# Binder variants against a PepSY domain-containing protein

The target is a PepSY domain-containing protein from Gammaproteobacteria.

Target sequence: MNNYRYLLIFIIAVFSNAYAFQFKVETVEQFDDLNIVTFTNPEDMRNNPEWNPNLEAPPLTVNEAIQAVKKFTKSLKPIKEIEIRTIPKHKNQWHYLIKVANKSMKSKYNIYMVLMNGKVIPAIIQPQGYK

Starting binder sequence: NNEDRLSKNELKLMKKMTDNMKSVMDQFKDSKSKEIQSLIKKMKKYIDEMKKNEGNDFMMLRFLSHLFFKFMELVAAIIKAQ

The predicted pose of the binder on its target:
Amino acid sequence: MNNYRYLLIFIIAVFSNAYAFQFKVETVEQFDDLNIVTFTNPEDMRNNPEWNPNLEAPPLTVNEAIQAVKKFTKSLKPIKEIEIRTIPKHKNQWHYLIKVANKSMKSKYNIYMVLMNGKVIPAIIQPQGYK
Amino acid sequence: NNEDRLSKNELKLMKKMTDNMKSVMDQFKDSKSKEIQSLIKKMKKYIDEMKKNEGNDFMMLRFLSHLFFKFMELVAAIIKAQ
Repeated sequence: MNNYRYLLIFIIAVFSNAYAFQFKVETVEQFDDLNIVTFTNPEDMRNNPEWNPNLEAPPLTVNEAIQAVKKFTKSLKPIKEIEIRTIPKHKNQWHYLIKVANKSMKSKYNIYMVLMNGKVIPAIIQPQGYK
Repeated sequence: NNEDRLSKNELKLMKKMTDNMKSVMDQFKDSKSKEIQSLIKKMKKYIDEMKKNEGNDFMMLRFLSHLFFKFMELVAAIIKAQ
């Protein structure tokens, strides 16, 4: 009991560190034969508009999503696939997944998540054997 | 290049957070509470996994998240035991 001052200091320090760190929102998806992961800033997720496809057009159009990726990558490489789908564990929130050709020796494609607010997050291809 | 890596500031914060959590764990290493001992054991495992995965930002982020949530459970258990 005589160390409770130091205990409180360390607990406060942990929460202060966690607040400053801003734990990113992890999204894990399978896109074609690839397992992909994105890490998104929480503010960008909070600012992602909800969308009901039965009632309205998507908040971000396909062309706007494509232009966002082209601006982010500064590239004219061919787009190979575009999907619009719900974000795992975030019902009523949607995003685009855009597969872009890549000439790298290590990868045939780069994959980008585009939120309905236009934010572009590059996806990380998960190594085989991870869950 | 280094664009997909954690920034130097982010790595520094991860280390500070882990060290501060370890300081709390150390204060309760001899606790008679089975709940507290179980939580500390799980936290030690996550810290070990972070060490094993140095240089793999993806795995370090995943294990740090598990560690922090387990720390919140530890704080709750400590409060309950008071």

All structures and binding effects described here are computed predictions, and none is an experimental measurement.

## The binder's first and third helices

The first variant applies L13P/F58N/V75A to the starting binder, which serves as the baseline. In helix 1, binder L13 rests against target A20 and F21. In helix 3, F58 lies on target V37 and F39, and V75 meets target I11.

Predicted binding is weaker, and the baseline stands. The variant has no reliably modelled position on the target. Proline may distort helix 1, while asparagine and alanine offer less nonpolar surface than the residues they replace, but these effects cannot be separated.

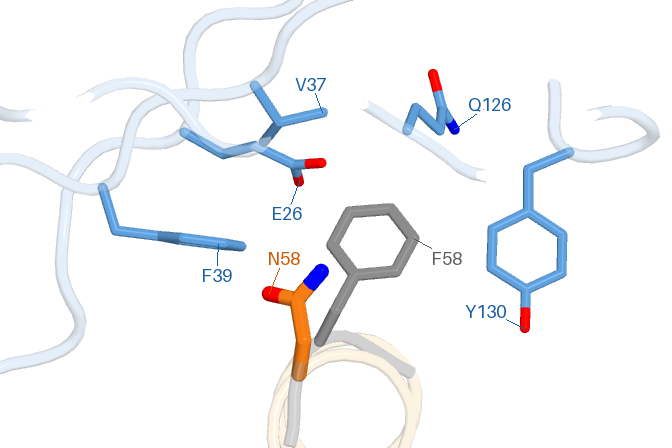
F58N overlaid on the baseline pose, with the old side chain in gray, the new one in orange, and target E26, V37, F39, Q126 and Y130 in blue. These views use one predicted model apiece and draw its polar contacts as dashes; the text follows the consensus of the predictions, so the two can differ.

M59G removes a helix 3 side chain that touches target Y130. The result is a large predicted loss, with no dependable bound structure, so M59 stays. Glycine makes a backbone more flexible, and a less stable helix 3 may matter more here than the missing contact.

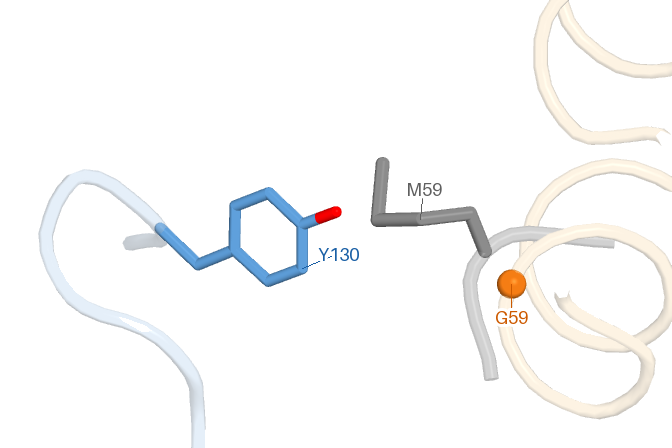
M59G superimposed on the baseline pose beside target Y130.

## The N-terminal loop

D4F replaces a binder loop aspartate that has no consistent contact with the target. The predicted effect is strongly positive, and this variant becomes the baseline.

F4 settles against target K24, F39 and I124. Nearby, binder N2 now touches target N110 and hydrogen bonds to target Y112 and the I111 backbone. Binder M59 loses target Y130, and binder Q82 loses target Y4. The ring probably anchors the loop on a largely nonpolar patch that a short, charged aspartate cannot use.

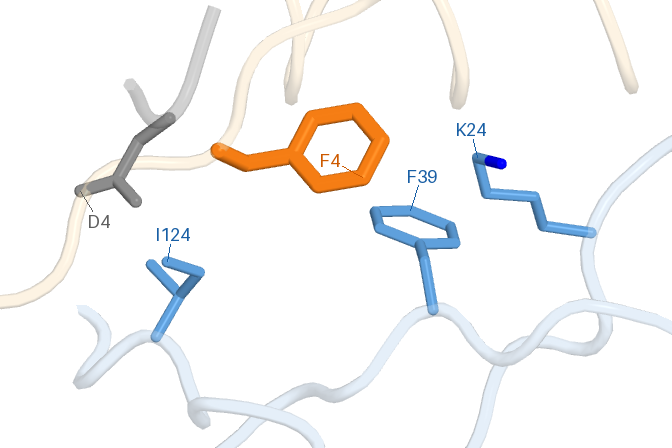
D4F with target K24, F39 and I124.

N1Y/F4M/L13F alters the loop and helix 1 together. In the baseline, the backbone of binder N1 hydrogen bonds to target N110, F4 touches target K24, F39 and I124, and L13 covers target A20 and F21.

The combination is predicted to be damaging and is set aside. Y1 retains the backbone bond and reaches target K106, F13 has the same partners as leucine, and M4 keeps target F39 and I124 but loses K24. Flexible methionine may fill the patch less well than a ring, although either of the other replacements could contribute.

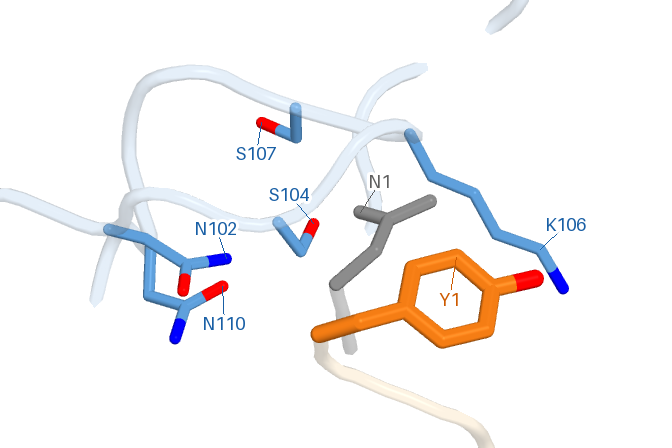
N1Y with target N102, S104, K106, S107 and N110.

## Around target F21 and K24

In E10D/F28V/L64F, the first replacement shortens a binder glutamate that leans on target F21 and forms a salt bridge with target K24. Binder F28 touches target L7, and L64 sits against target F21 and F23.

The predicted effect is negative, leaving the baseline unchanged. All three new residues keep their nonpolar partners, but D10 lacks the salt bridge. Other contacts shift both ways: binder L13 gains target N17, for example, while binder M17 loses target F21 and binder N20 loses its hydrogen bond to target N17. Aspartate may be too short to reach the lysine, or the larger F64 may crowd its neighbours.

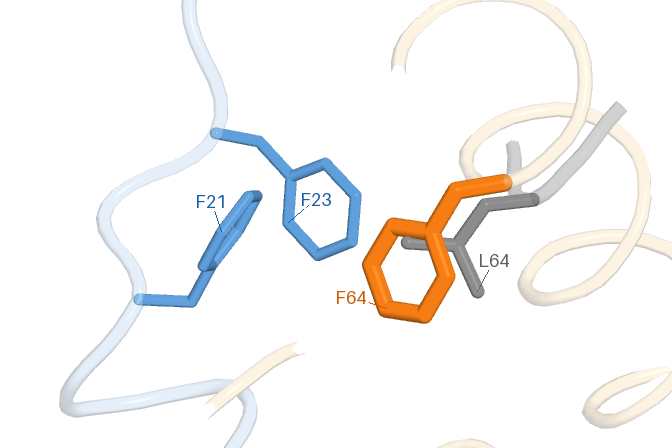
L64F with target F21 and F23.

E3D/E10P/K16Q again replaces binder E10, the partner of target F21 and K24. Binder E3 only grazes target I124, and K16 has similarly faint contact with target N17.

Predicted binding is much weaker, and none of the three is kept. No trustworthy complex emerges. Proline is a plausible cause because it removes the charge and lacks the backbone NH used in helical hydrogen bonds, but it is not tested alone.

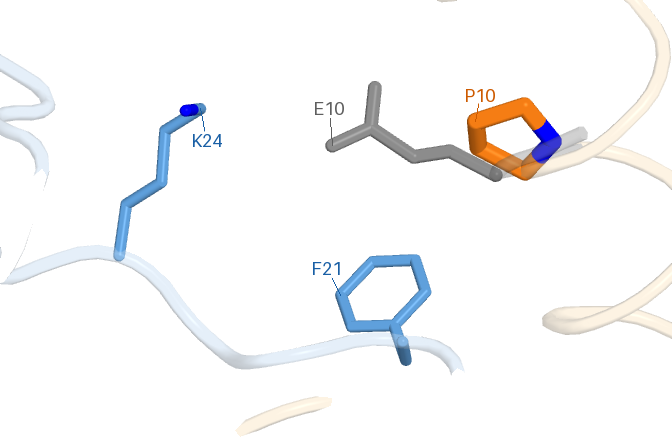
E10P with target F21 and K24.

## Along the target's N-terminal helix

Q27I puts a branched nonpolar residue in binder helix 1, where glutamine touches target L7. Predicted binding is essentially unchanged, so Q27 remains. I27 reaches target N3 and F10 as well as L7, which suggests that extra contact at this edge of the interface is worth little.

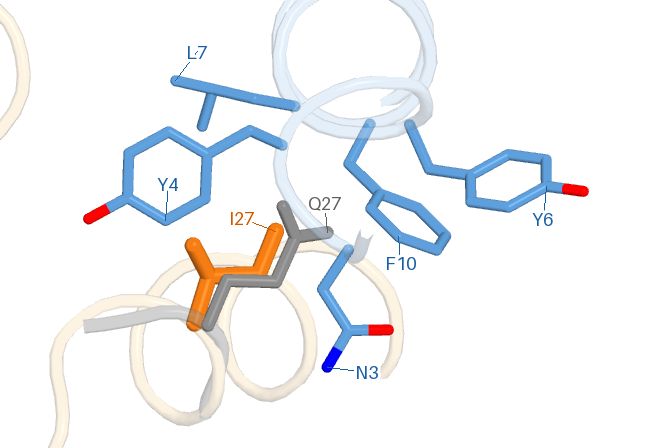
Q27I with target N3, Y4, Y6, L7 and F10.

V24M/F28L/S65K spans both contacting helices. Binder V24 lies against target L7, F10 and I11, F28 against target L7, and S65 against target F23. There is a predicted gain, and all three replacements enter the baseline.

M24 touches target F10 and I11, L28 keeps target L7, and K65 forms a salt bridge with target E26. Binder Q27 shifts from target L7 to F10. The new charge pair could explain the gain, as could a better fit of leucine, but this variant cannot assign the credit.

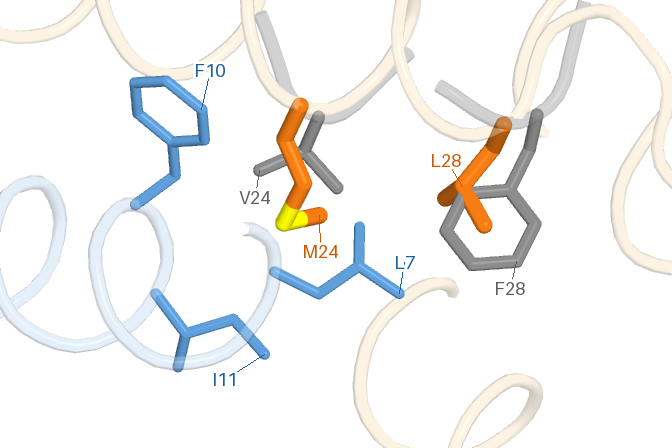
V24M and F28L with target L7, F10 and I11.

M21K introduces a charge where the binder's methionine rests on target V14. It is predicted to be severely damaging and is not retained. The binder can no longer be placed with confidence. A likely reason is that lysine would have to shed water against a nonpolar surface, with no opposite charge to compensate.

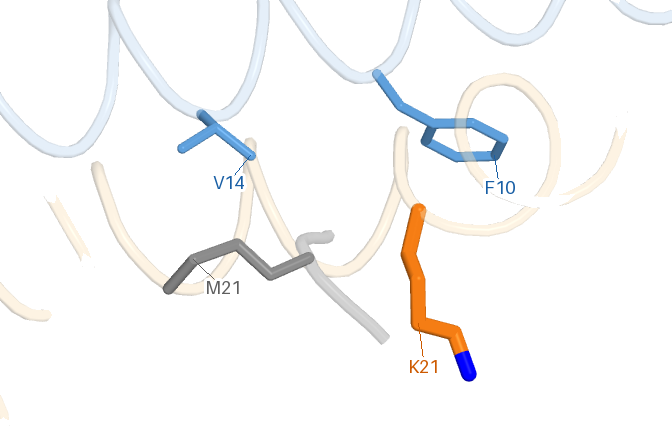
M21K overlaid on the baseline pose with target F10 and V14.

M24V returns valine to a binder position where methionine contacts target F10 and I11. The predicted effect is neutral, and the baseline keeps M24.

V24 touches both residues and target L7, while binder Q27 regains target L7 and V75 adds target F15. Either nonpolar side chain appears to serve, so the earlier gain from V24M/F28L/S65K probably comes from F28L, S65K or both.

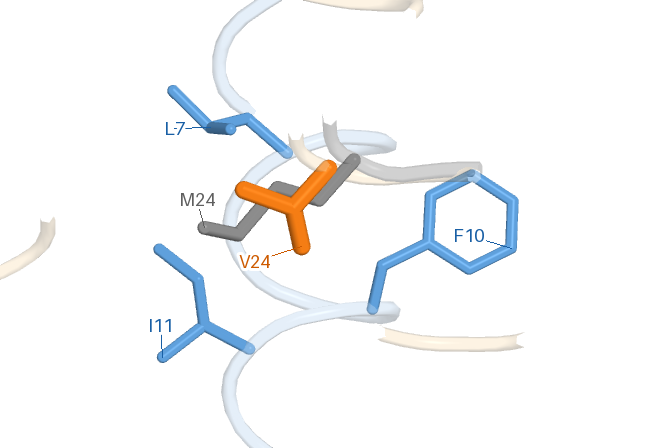
M24V with target L7, F10 and I11.

## The two ends of the interface

N2S shortens a binder loop residue that lies against target N110, Y112 and P122 and hydrogen bonds to the target backbone at I111 and A123. Predicted binding is weaker, so N2 stays.

S2 only skims target N110, P122, A123 and I124. Binder N1 also loses its backbone bond to target N110, although M59 regains target Y130. Asparagine's amide can donate and accept hydrogen bonds through separate atoms, and serine's hydroxyl probably cannot span the same partners.

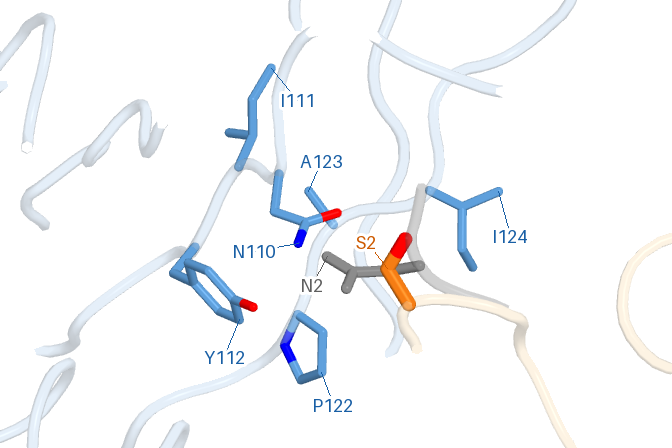
N2S with target N110, I111, Y112, P122, A123 and I124.

At the far end of helix 1, Q27L replaces a glutamine that now touches target Y6 and F10. The replacement is predicted to be tolerated, without a gain, and is not carried forward. L27 keeps both partners and adds target L7, while binder N20 picks up target F10. As with isoleucine, a more hydrophobic residue here seems to add contact without adding predicted strength.

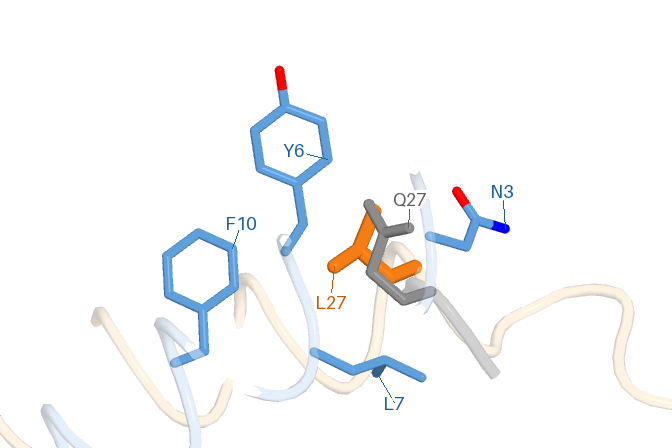
Q27L with target N3, Y6, L7 and F10.

## Target F39 and the neighbouring aromatic surface

F58I exchanges a ring in binder helix 3, in contact with target V37, F39 and I124, for a smaller branched side chain. It is predicted to be advantageous and joins the baseline.

I58 keeps target F39 and I124 but gives up V37. Binder L61 gains target F23, and K65 gains a hydrogen bond to the backbone of target K24, while N1 loses its backbone bond to target N110. The smaller residue may let the rest of helix 3 seat more closely.

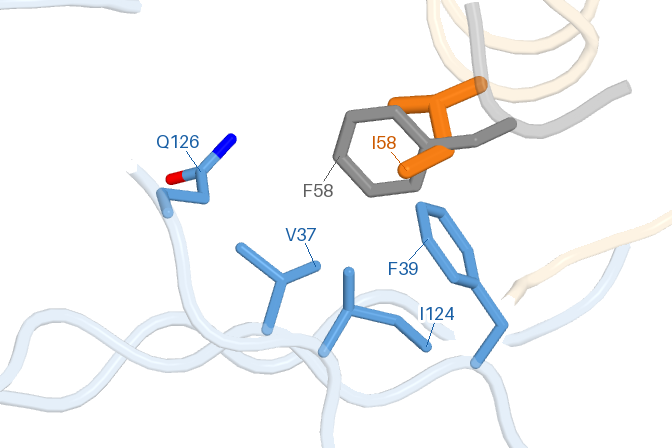
F58I with target V37, F39, I124 and Q126.

E10L/M17D/N56I changes binder residues in quite different settings. E10 touches target F21 and pairs with target K24, M17 nestles among target N17, A18, F21 and F23, and the loop residue N56 has no regular target partner.

A large predicted loss follows, and the baseline is retained. The modelled complex is too uncertain to give contacts. Burying aspartate in methionine's mostly nonpolar site is probably costly, though removal of the salt bridge and the loop replacement may also count.

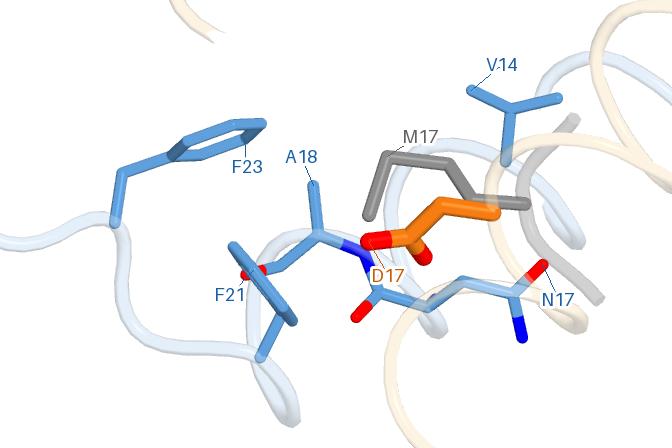
M17D superimposed on the baseline pose with target V14, N17, A18, F21 and F23.

I58Y places a hydroxyl-bearing ring where the binder's isoleucine meets target F39 and I124. The predicted effect is strongly negative, so I58 stays.

Y58 keeps both partners and adds target V37 and P127. Binder N1 and N2 regain contact with target N110, and M59 with target Y130. These added contacts do not explain the loss. The ring's bulk and the cost of burying its hydroxyl might, which would fit isoleucine also outranking phenylalanine.

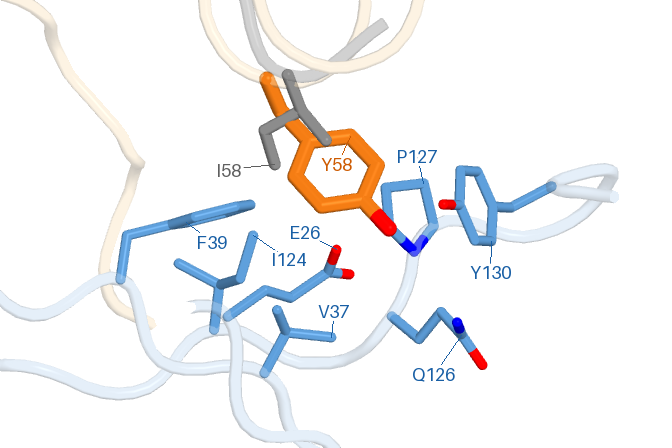
I58Y with target E26, V37, F39, I124, Q126, P127 and Y130.

## Side chains facing target F10 and F21

M14L replaces a helix 1 methionine that rests on target F21. Predicted binding is about the same, and M14 remains. L14 makes only glancing contact with the ring. Close packing from this position may be dispensable because several other binder residues also cover target F21.

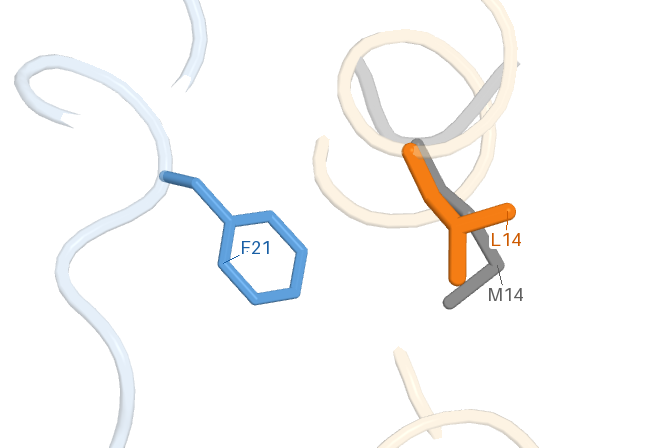
M14L beside target F21.

S23F enlarges a binder serine that sits against target F10. There is no clear predicted gain or loss, and the serine is kept. The new phenylalanine also touches target F10, but binder Q27 loses that contact and N20 loses target A13. The ring seems to trade one set of contacts for another.

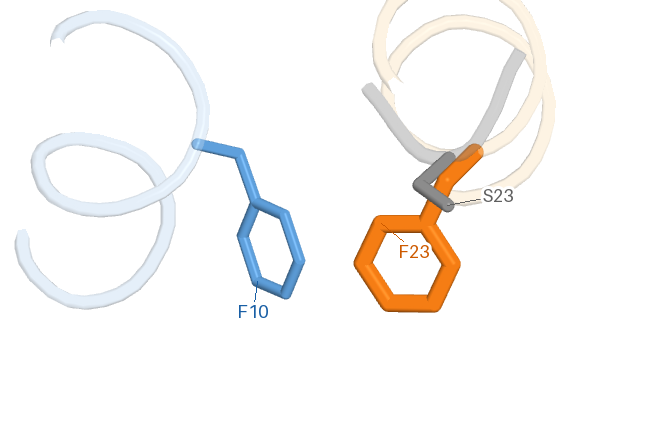
Binder replacement S23F beside target F10.

L64K puts lysine in helix 3, where leucine lies against target F21 and F23. Predicted binding is weaker, and L64 is retained. K64 still touches target F23 but no longer F21. Its hydrocarbon stem may stand in for part of the leucine, while its charged tip is probably a poor match for this nonpolar site.

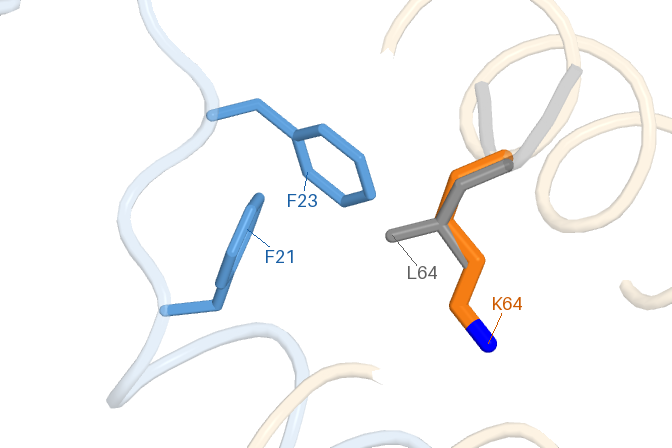
L64K with target F21 and F23.

## The whole interface

The best design overall carries D4F/V24M/F28L/F58I/S65K. Its predicted binding is much stronger than that of the starting binder, and its interface is modelled with confidence.

Final binder sequence: NNEFRLSKNELKLMKKMTDNMKSMMDQLKDSKSKEIQSLIKKMKKYIDEMKKNEGNDIMMLRFLKHLFFKFMELVAAIIKAQ

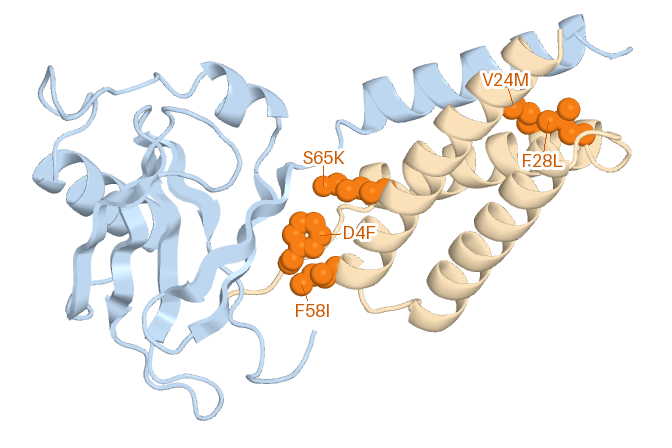
The final complex, with the target in pale blue, the binder in pale orange, and side chains that differ from the start as orange spheres.

The predictions favor a binder that covers the target's hydrophobic helical face with nonpolar side chains. Binder M17, M21, M24 and L28 in helix 1, together with L61, L64, F68, F71, M72 and V75 in helix 3, cover the stretch from target L7 to F23. Single replacements support nonpolar residues at 21 and 64, whereas the roles of 61, 68, 71 and 72 rest on modelled contacts alone. Binder positions 14, 23, 24 and 27 tolerate the alternatives tried.

Beside target F39 and I124, the predictions favor phenylalanine at binder position 4 and a compact isoleucine at 58. Asparagine at position 2 ties the loop to the target backbone. Binder E10 and R62 supply opposite charges to target K24 and E26, and binder K65 hydrogen bonds to the K24 backbone, though none of these three is tested alone.

The predictions disfavor lysine at binder positions 21 and 64, tyrosine at 58, glycine at 59 and serine at 2. Combined replacements also suggest avoiding proline in helix 1 and aspartate at 17. Added contact alone is a poor guide on this target, where predicted binding appears to depend more on matching each side chain's size and polarity to its site.